# Nanobody design against a plasmid stabilization protein

The target is a plasmid stabilization protein from unclassified Bacteroidota, possibly a single domain of it.

Target sequence: MAKQLTVRWTEQALDSFEDMALQLIENWNYKIAQDFDNDVQELIERLENNAKLCPPSKVKKLRKCVFHKNASLIYRVKSSTIELITFIDNRSNHHF

Starting nanobody, numbered sequentially along the chain: EVQLVESGGGLVQAGGSLRLSCVASGIDLSESRMAWYRQPPGNERDWVATIARKFITYADSVKGRFTVSRDNAKNTLYLQMNSLEPEDTATYYCWDGRYGIWGQGTLVTVSS

Predicted complex (target, then binder):
Amino acid sequence: MAKQLTVRWTEQALDSFEDMALQLIENWNYKIAQDFDNDVQELIERLENNAKLCPPSKVKKLRKCVFHKNASLIYRVKSSTIELITFIDNRSNHHF
Amino acid sequence: EVQLVESGGGLVQAGGSLRLSCVASGIDLSESRMAWYRQPPGNERDWVATIARKFITYADSVKGRFTVSRDNAKNTLYLQMNSLEPEDTATYYCWDGRYGIWGQGTLVTVSS
């Protein structure tokens, strides 16, 4: 299978994912957090096959994937790389 | 140069156990998101497990049988595989998310 794009996690994406996963564990349980990560993994696989899968965000050159009822991923496409910028809580006030 | 090298594969009987290692050079594993994937013969590569700093997730097919761990002092990622089944036969790869790089893989064969 042709994987034409590399996926890279920025430090902000790493930090925001960890924060969200830990909050799910604290507020609910580990299983809910594992399901959330499975959703993220599935989204990344889809992005690897279609970098323009999700529509542009309000911030220029960034795209927003609403992939979970409570979460979205902000990413950008640079040359042959998909850069994951941050995960956001859909219920918070974000400018994306 | 950033490089990932897997080892520990081999032939094992169904029900047995193996421990795979992924040694990284040129990158600090302690804060990276990494994953194990596997590619069964003649099939596409499947996700197995992911580890971040303190959070680990597993594919449903390996939950309860496989355990991922990380030794920061040795810059090494591990996959402990228990209760192996013939369906676990595959080449296993580790992957690093910071750089988007793959190891060259280690073959696991589970005989019935």

All structures and mutation effects here come from comparing computed interfaces, not from measurements.

## 1. T50I

Binder T50, in CDR2, only grazes D37 and Q41 on a target helix. My read on T50I is a probable loss in predicted affinity. The candidate cannot be placed reliably on the target, so its contacts are unknown. A larger, purely hydrophobic side chain may fit poorly beside these polar residues.

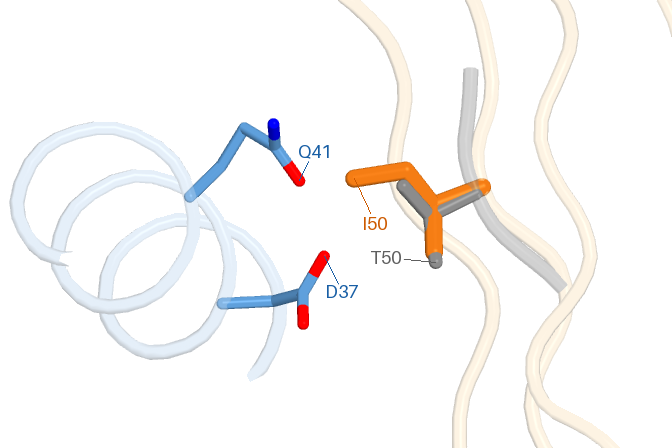
T50I overlaid on the earlier pose near target D37 and Q41, with the old side chain gray, the new one orange and target residues blue. In every panel, a dashed line is a polar contact in that particular model; the text follows the consensus of the predictions, so the two can differ.

## 2. R98G

In CDR3, binder R98 makes a salt bridge with target E11 and a backbone hydrogen bond to target R8. The predicted effect of R98G on binding is strongly detrimental. No dependable pose emerges. Glycine removes the positive charge that pairs with E11, and may also loosen the loop.

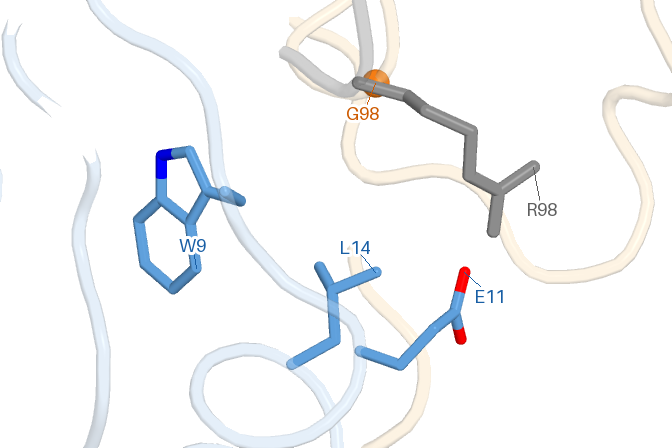
R98G overlaid on the earlier pose, with target W9, E11 and L14.

## 3. G100L

Binder G100, also in CDR3, lightly brushes the target strand at T6, V7 and R8. With G100L introduced, predicted affinity falls sharply. The modelled placement is uncertain. There may be no room for leucine against the strand, or the loop may need a backbone shape that glycine adopts more easily.

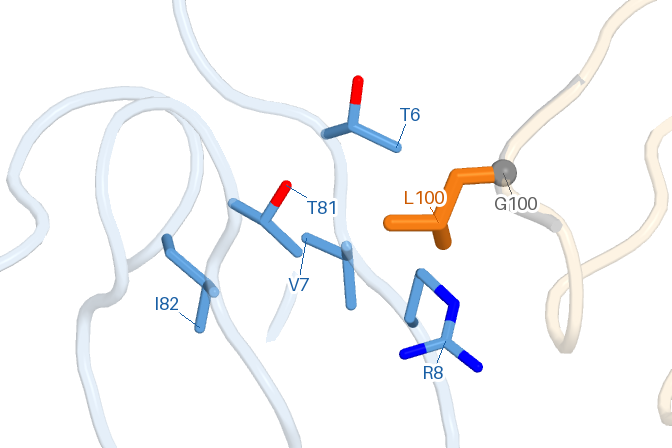
G100L overlaid on the earlier pose, with target T6, V7, R8, T81 and I82.

## 4. I56K

Binder I56, in CDR2, hydrogen-bonds through its backbone to target Y30. I read I56K as a likely gain in modelled affinity, and it becomes the best design so far. K56 keeps that bond and adds a backbone hydrogen bond to target Q34. With no salt bridge from the lysine, the benefit may come from CDR2 settling better against the helix.

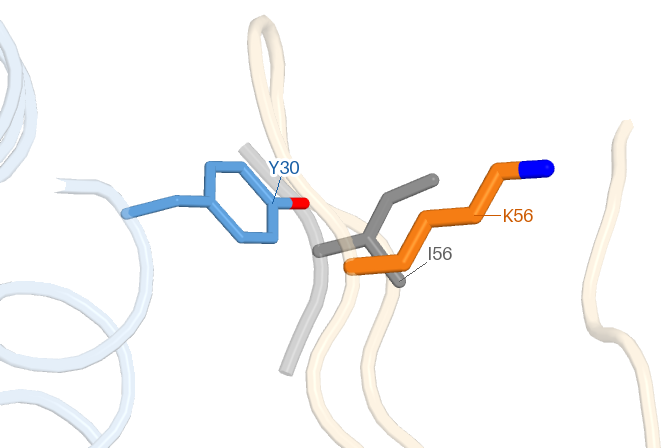
I56K beside target Y30.

## 5. G97P

Binder G97, in CDR3, forms a backbone-to-backbone hydrogen bond with W9 on the target strand. The computed effect of G97P on binding is severely unfavorable. The candidate has no trustworthy pose. Proline lacks an amide hydrogen and restricts the backbone, and either could disrupt this pairing.

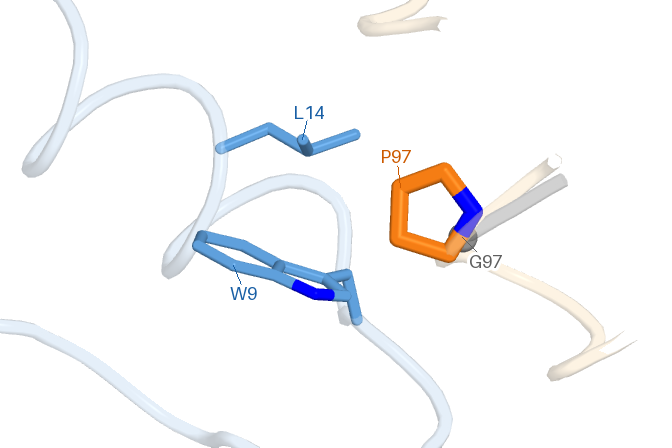
G97P with target W9 and L14.

## 6. R33T

Binder R33, in CDR1, rests against target W9 and forms a salt bridge with target D37. With R33T in place, expected affinity drops steeply. The binder's position becomes unresolved. Threonine is short and neutral, so it probably cannot link the strand and helix as arginine does.

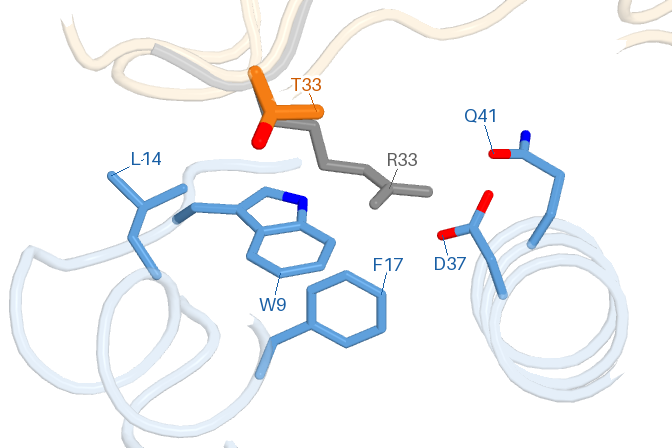
R33T overlaid on the earlier pose, with target W9, L14, F17, D37 and Q41.

## 7. T57N

Binder T57, in CDR2, hydrogen-bonds to target D37. My reading of T57N is a probable large gain in predicted affinity, and it joins K56 in the best design so far. N57 hydrogen-bonds to target D37, N38 and the backbone of Q34, while nestling against Q34 and D37. Elsewhere, binder W47 gains a hydrogen bond to target Q41, binder R53 meets target D15, and binder K54 makes a backbone hydrogen bond to target E18. Asparagine's amide reaches farther than threonine's hydroxyl and has separate donor and acceptor groups, which seems to suit this polar helix face.

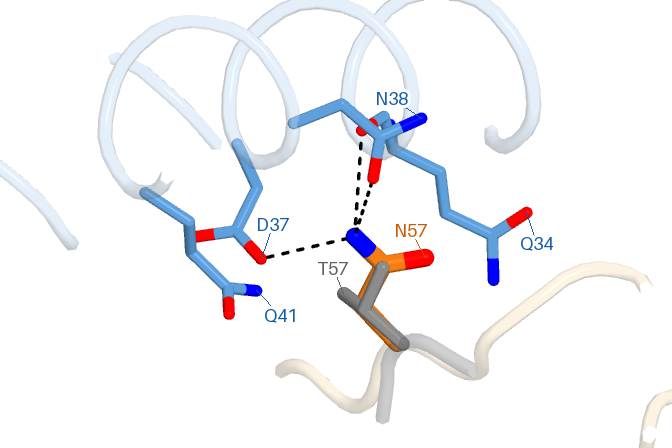
T57N with target Q34, D37, N38 and Q41.

## 8. T50S

Binder T50 sits just within reach of target D37 and Q41. The predicted effect of T50S on binding is detrimental. S50 skims only Q41. Binder R53 shifts its packing from target D15 to L14, and the hydrogen bonds from binder W47 and K54 to target Q41 and E18 disappear. Since isoleucine also fares worse, threonine's combination of methyl and hydroxyl may help position its neighbors.

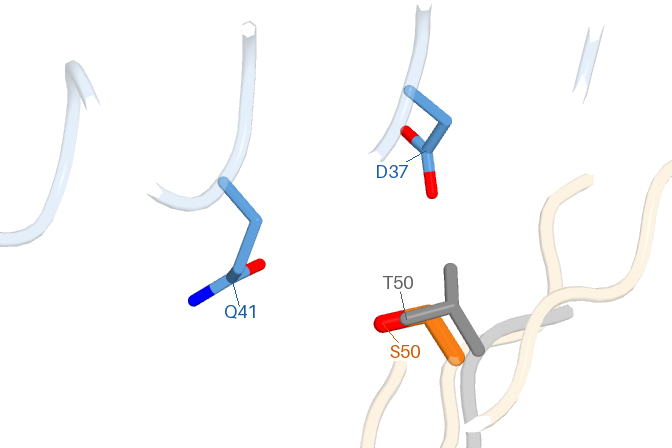
T50S near target D37 and Q41.

## 9. R33E

Binder R33 lies against target W9 and pairs with target D37. With R33E introduced, modelled affinity falls heavily. No reliable arrangement is found. Reversing the charge would turn attraction to D37 into repulsion, probably compounding the loss of arginine's reach.

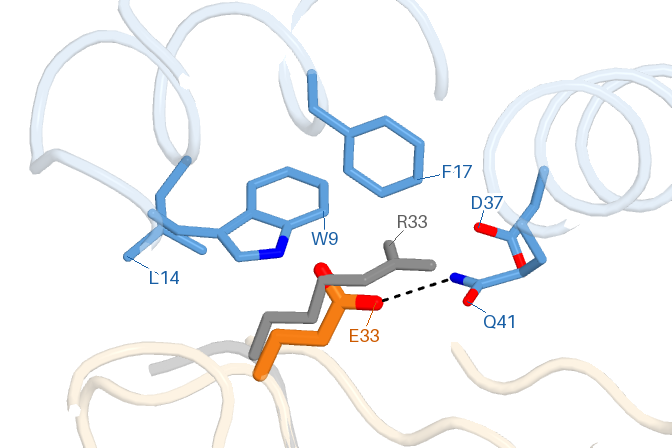
R33E with target W9, L14, F17, D37 and Q41.

## 10. R53Y

Binder R53, in CDR2, contacts target D15 and E18, with a salt bridge to D15 and a backbone hydrogen bond to E18. I read R53Y as a likely large loss in computed affinity. The pose is too uncertain to interpret. This acidic patch presumably favors a flexible, positive side chain over a neutral aromatic ring.

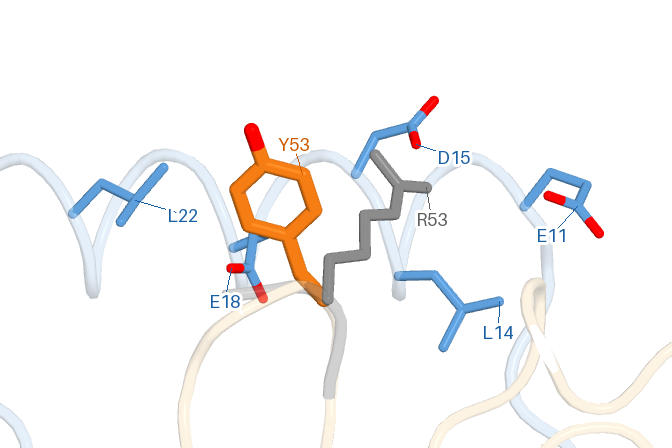
R53Y overlaid on the earlier pose, with target E11, L14, D15, E18 and L22.

## 11. R33N

The arginine at binder position 33 spans target W9 and D37. The expected effect of R33N on binding is very unfavorable. N33 touches target L14 instead of either partner. Binder R45 gains contact with target K3 and binder R53 a salt bridge with target E18, but R53 loses its packing against D15, and binder W47 its hydrogen bond to target Q41. The new contacts apparently cannot replace what arginine supplies.

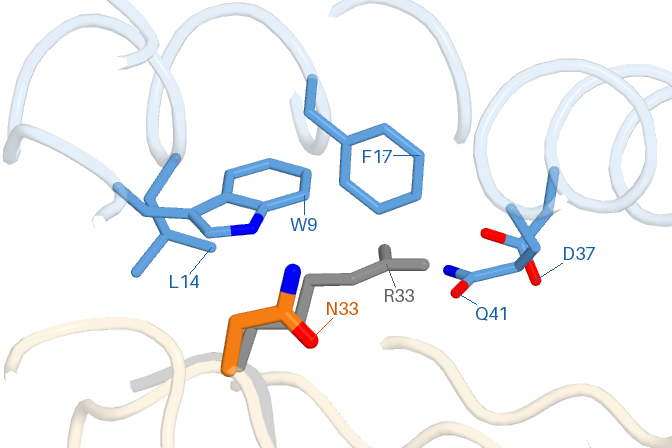
R33N with target W9, L14, F17, D37 and Q41.

## 12. N57S

Binder N57 hydrogen-bonds to target D37, N38 and the Q34 backbone. With N57S introduced, predicted affinity falls markedly. S57 still sits against Q34 and D37, but hydrogen-bonds only to D37. Binder K56 loses its backbone bond to Q34, the hydrogen bond to target Q41 passes from binder W47 to binder Y37, and W47 gains contact with N38. Like threonine, serine seems too short to reproduce asparagine's network.

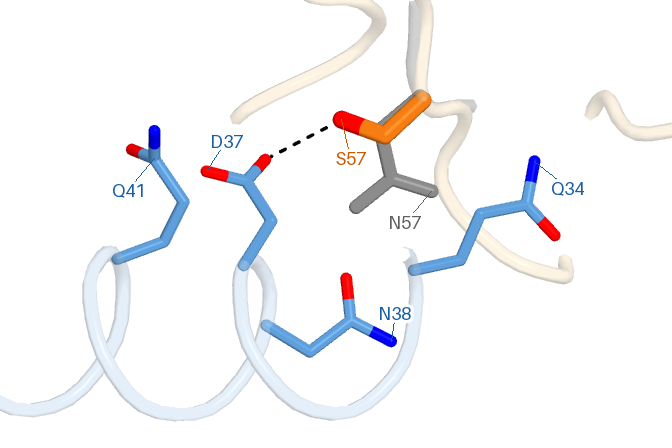
N57S with target Q34, D37, N38 and Q41.

## 13. K56R

Binder K56 makes backbone hydrogen bonds to target Y30 and Q34. My read on K56R is probably no real difference in predicted affinity, so lysine stays. R56 preserves those bonds, although binder N57 loses its packing against target D37. Either long, basic side chain appears to support the same backbone arrangement.

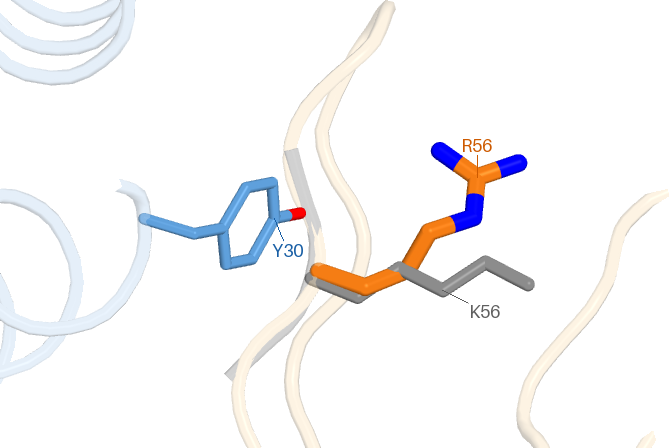
K56R beside target Y30.

## 14. R33K

Binder R33 combines contact with target W9 and a salt bridge to target D37. The modelled effect of R33K on binding is strongly detrimental. The candidate finds no convincing placement. Positive charge alone is evidently insufficient: arginine's extra length and flat guanidinium group may be needed to engage both partners.

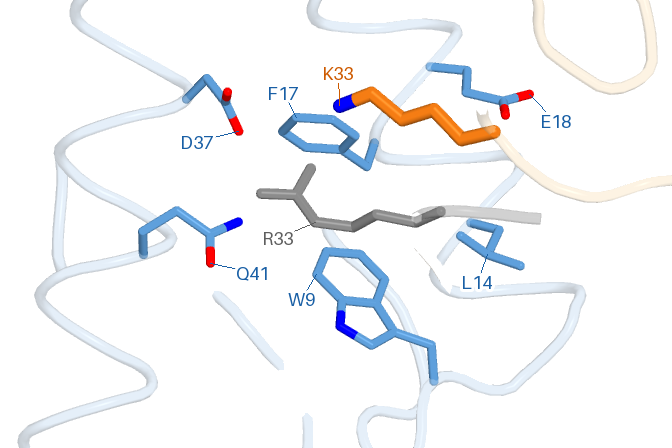
R33K with target W9, L14, F17, E18, D37 and Q41.

## 15. W95R

Binder W95, in CDR3, leans against target W9. With W95R in place, computed affinity drops sharply. R95 gives up that contact for a salt bridge with target E48. Meanwhile, binder R98 loses its salt bridge to target E11, and binder R53 its packing against target D15. The contact between tryptophans likely seats the binder in a way the new charge pair cannot.

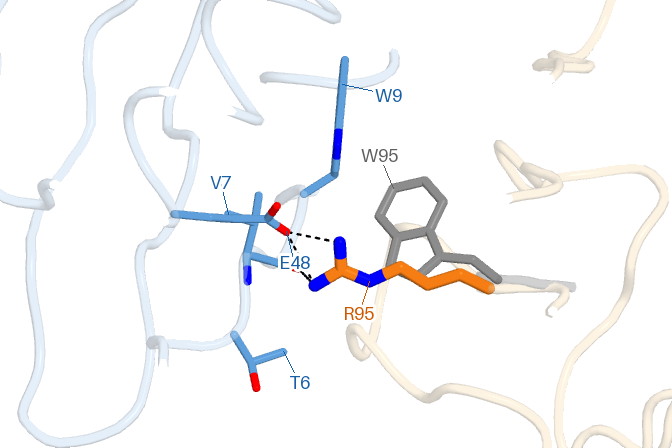
W95R with target T6, V7, W9 and E48.

## 16. G97A

Binder G97 pairs its backbone with that of target W9. I read G97A as probably making no real difference to expected affinity, and glycine is retained. A97 keeps the hydrogen bond and adds some packing against W9. Set beside the proline candidate, this suggests that the backbone bond matters more than the absence of a side chain.

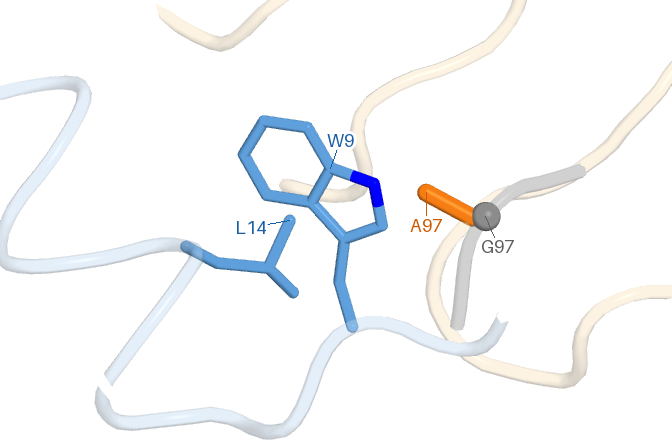
G97A with target W9 and L14.

## 17. T50G

Binder T50 makes only marginal contact with target D37 and Q41. The predicted effect of T50G on binding is severely detrimental. The complex has no well-defined pose. Such slight contacts do not explain the size of the loss, but together with the isoleucine and serine results, it hints that threonine supports the shape of CDR2.

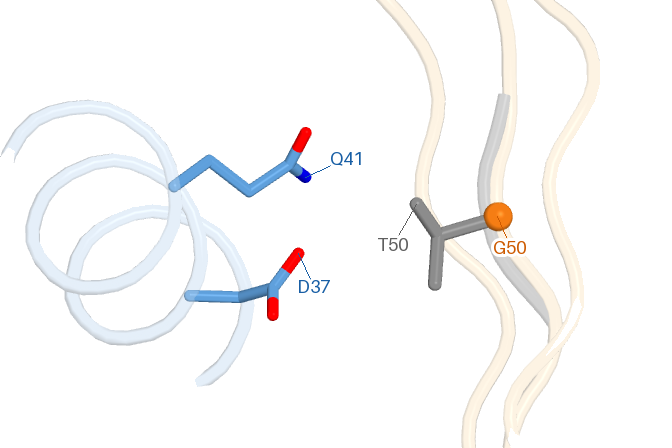
T50G overlaid on the earlier pose, near target D37 and Q41.

## 18. Y99N

Binder Y99, in CDR3, just brushes target R8. With Y99N introduced, modelled affinity falls. N99 brushes R8 in much the same way, while binder W47 loses its hydrogen bond to target Q41. The local contacts offer no clear explanation.

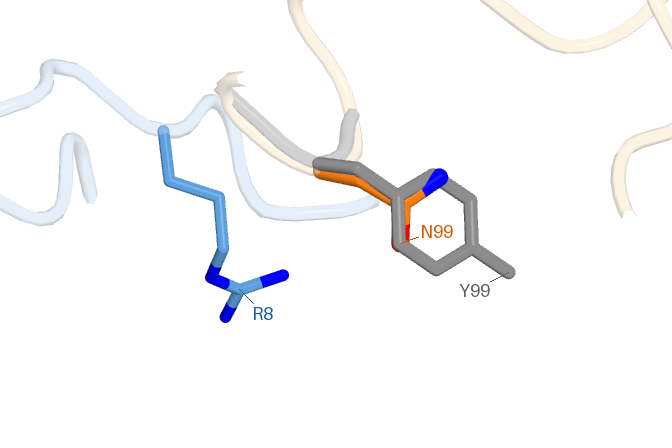
Y99N beside target R8.

## 19. S32K

Binder S32, in CDR1, makes glancing contact with target L14. My reading of S32K is a probable large loss in predicted affinity. K32 forms a salt bridge with target E11, but binder R53 loses both its packing and its salt bridge with target D15, and binder W47 loses its hydrogen bond to target Q41. The longer side chain may gain its charge pair by displacing more useful contacts.

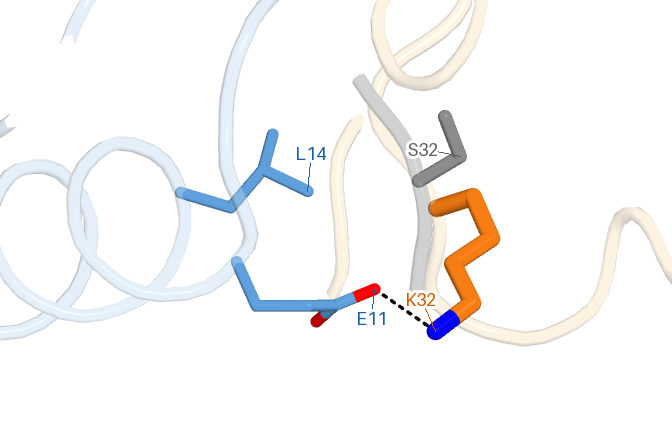
S32K with target E11 and L14.

## The final design and what the target favors

The best design overall carries I56K and T57N. It has a confidently modelled interface and is predicted to bind much better than the starting nanobody.

Final sequence: EVQLVESGGGLVQAGGSLRLSCVASGIDLSESRMAWYRQPPGNERDWVATIARKFKNYADSVKGRFTVSRDNAKNTLYLQMNSLEPEDTATYYCWDGRYGIWGQGTLVTVSS

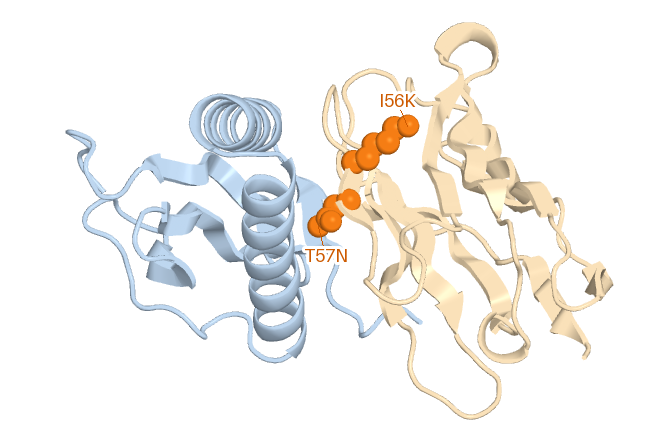
The final complex, with the target pale blue, the binder pale orange and side chains that differ from the start shown as orange spheres.

At the target strand around W9, the predictions favor tryptophan at binder position 95 and glycine or alanine at 97, preserving the backbone pairing. They also favor arginine at 33, linking target W9 to D37. Even lysine is a poor substitute there.

Along the acidic helix, they favor binder R98 opposite target E11 and binder R53 opposite target D15 and E18. On the helix running from target Y30 to Q41, they favor asparagine at binder position 57 for its hydrogen bonds, and lysine or arginine at 56. Binder F55 lies against target F17, A21, Y30, A33, Q34 and D37, binder K54 meets target E18 and L22, and framework W47 engages target Q41. These last positions are untested, so their preferences remain open.

The predictions argue against proline at binder position 97, long or bulky side chains at 32 and 100, and casual replacement of T50 or Y99, whose light contacts understate their apparent importance. They also caution against trading established contacts for a new salt bridge, as W95R and S32K both do at a large predicted cost.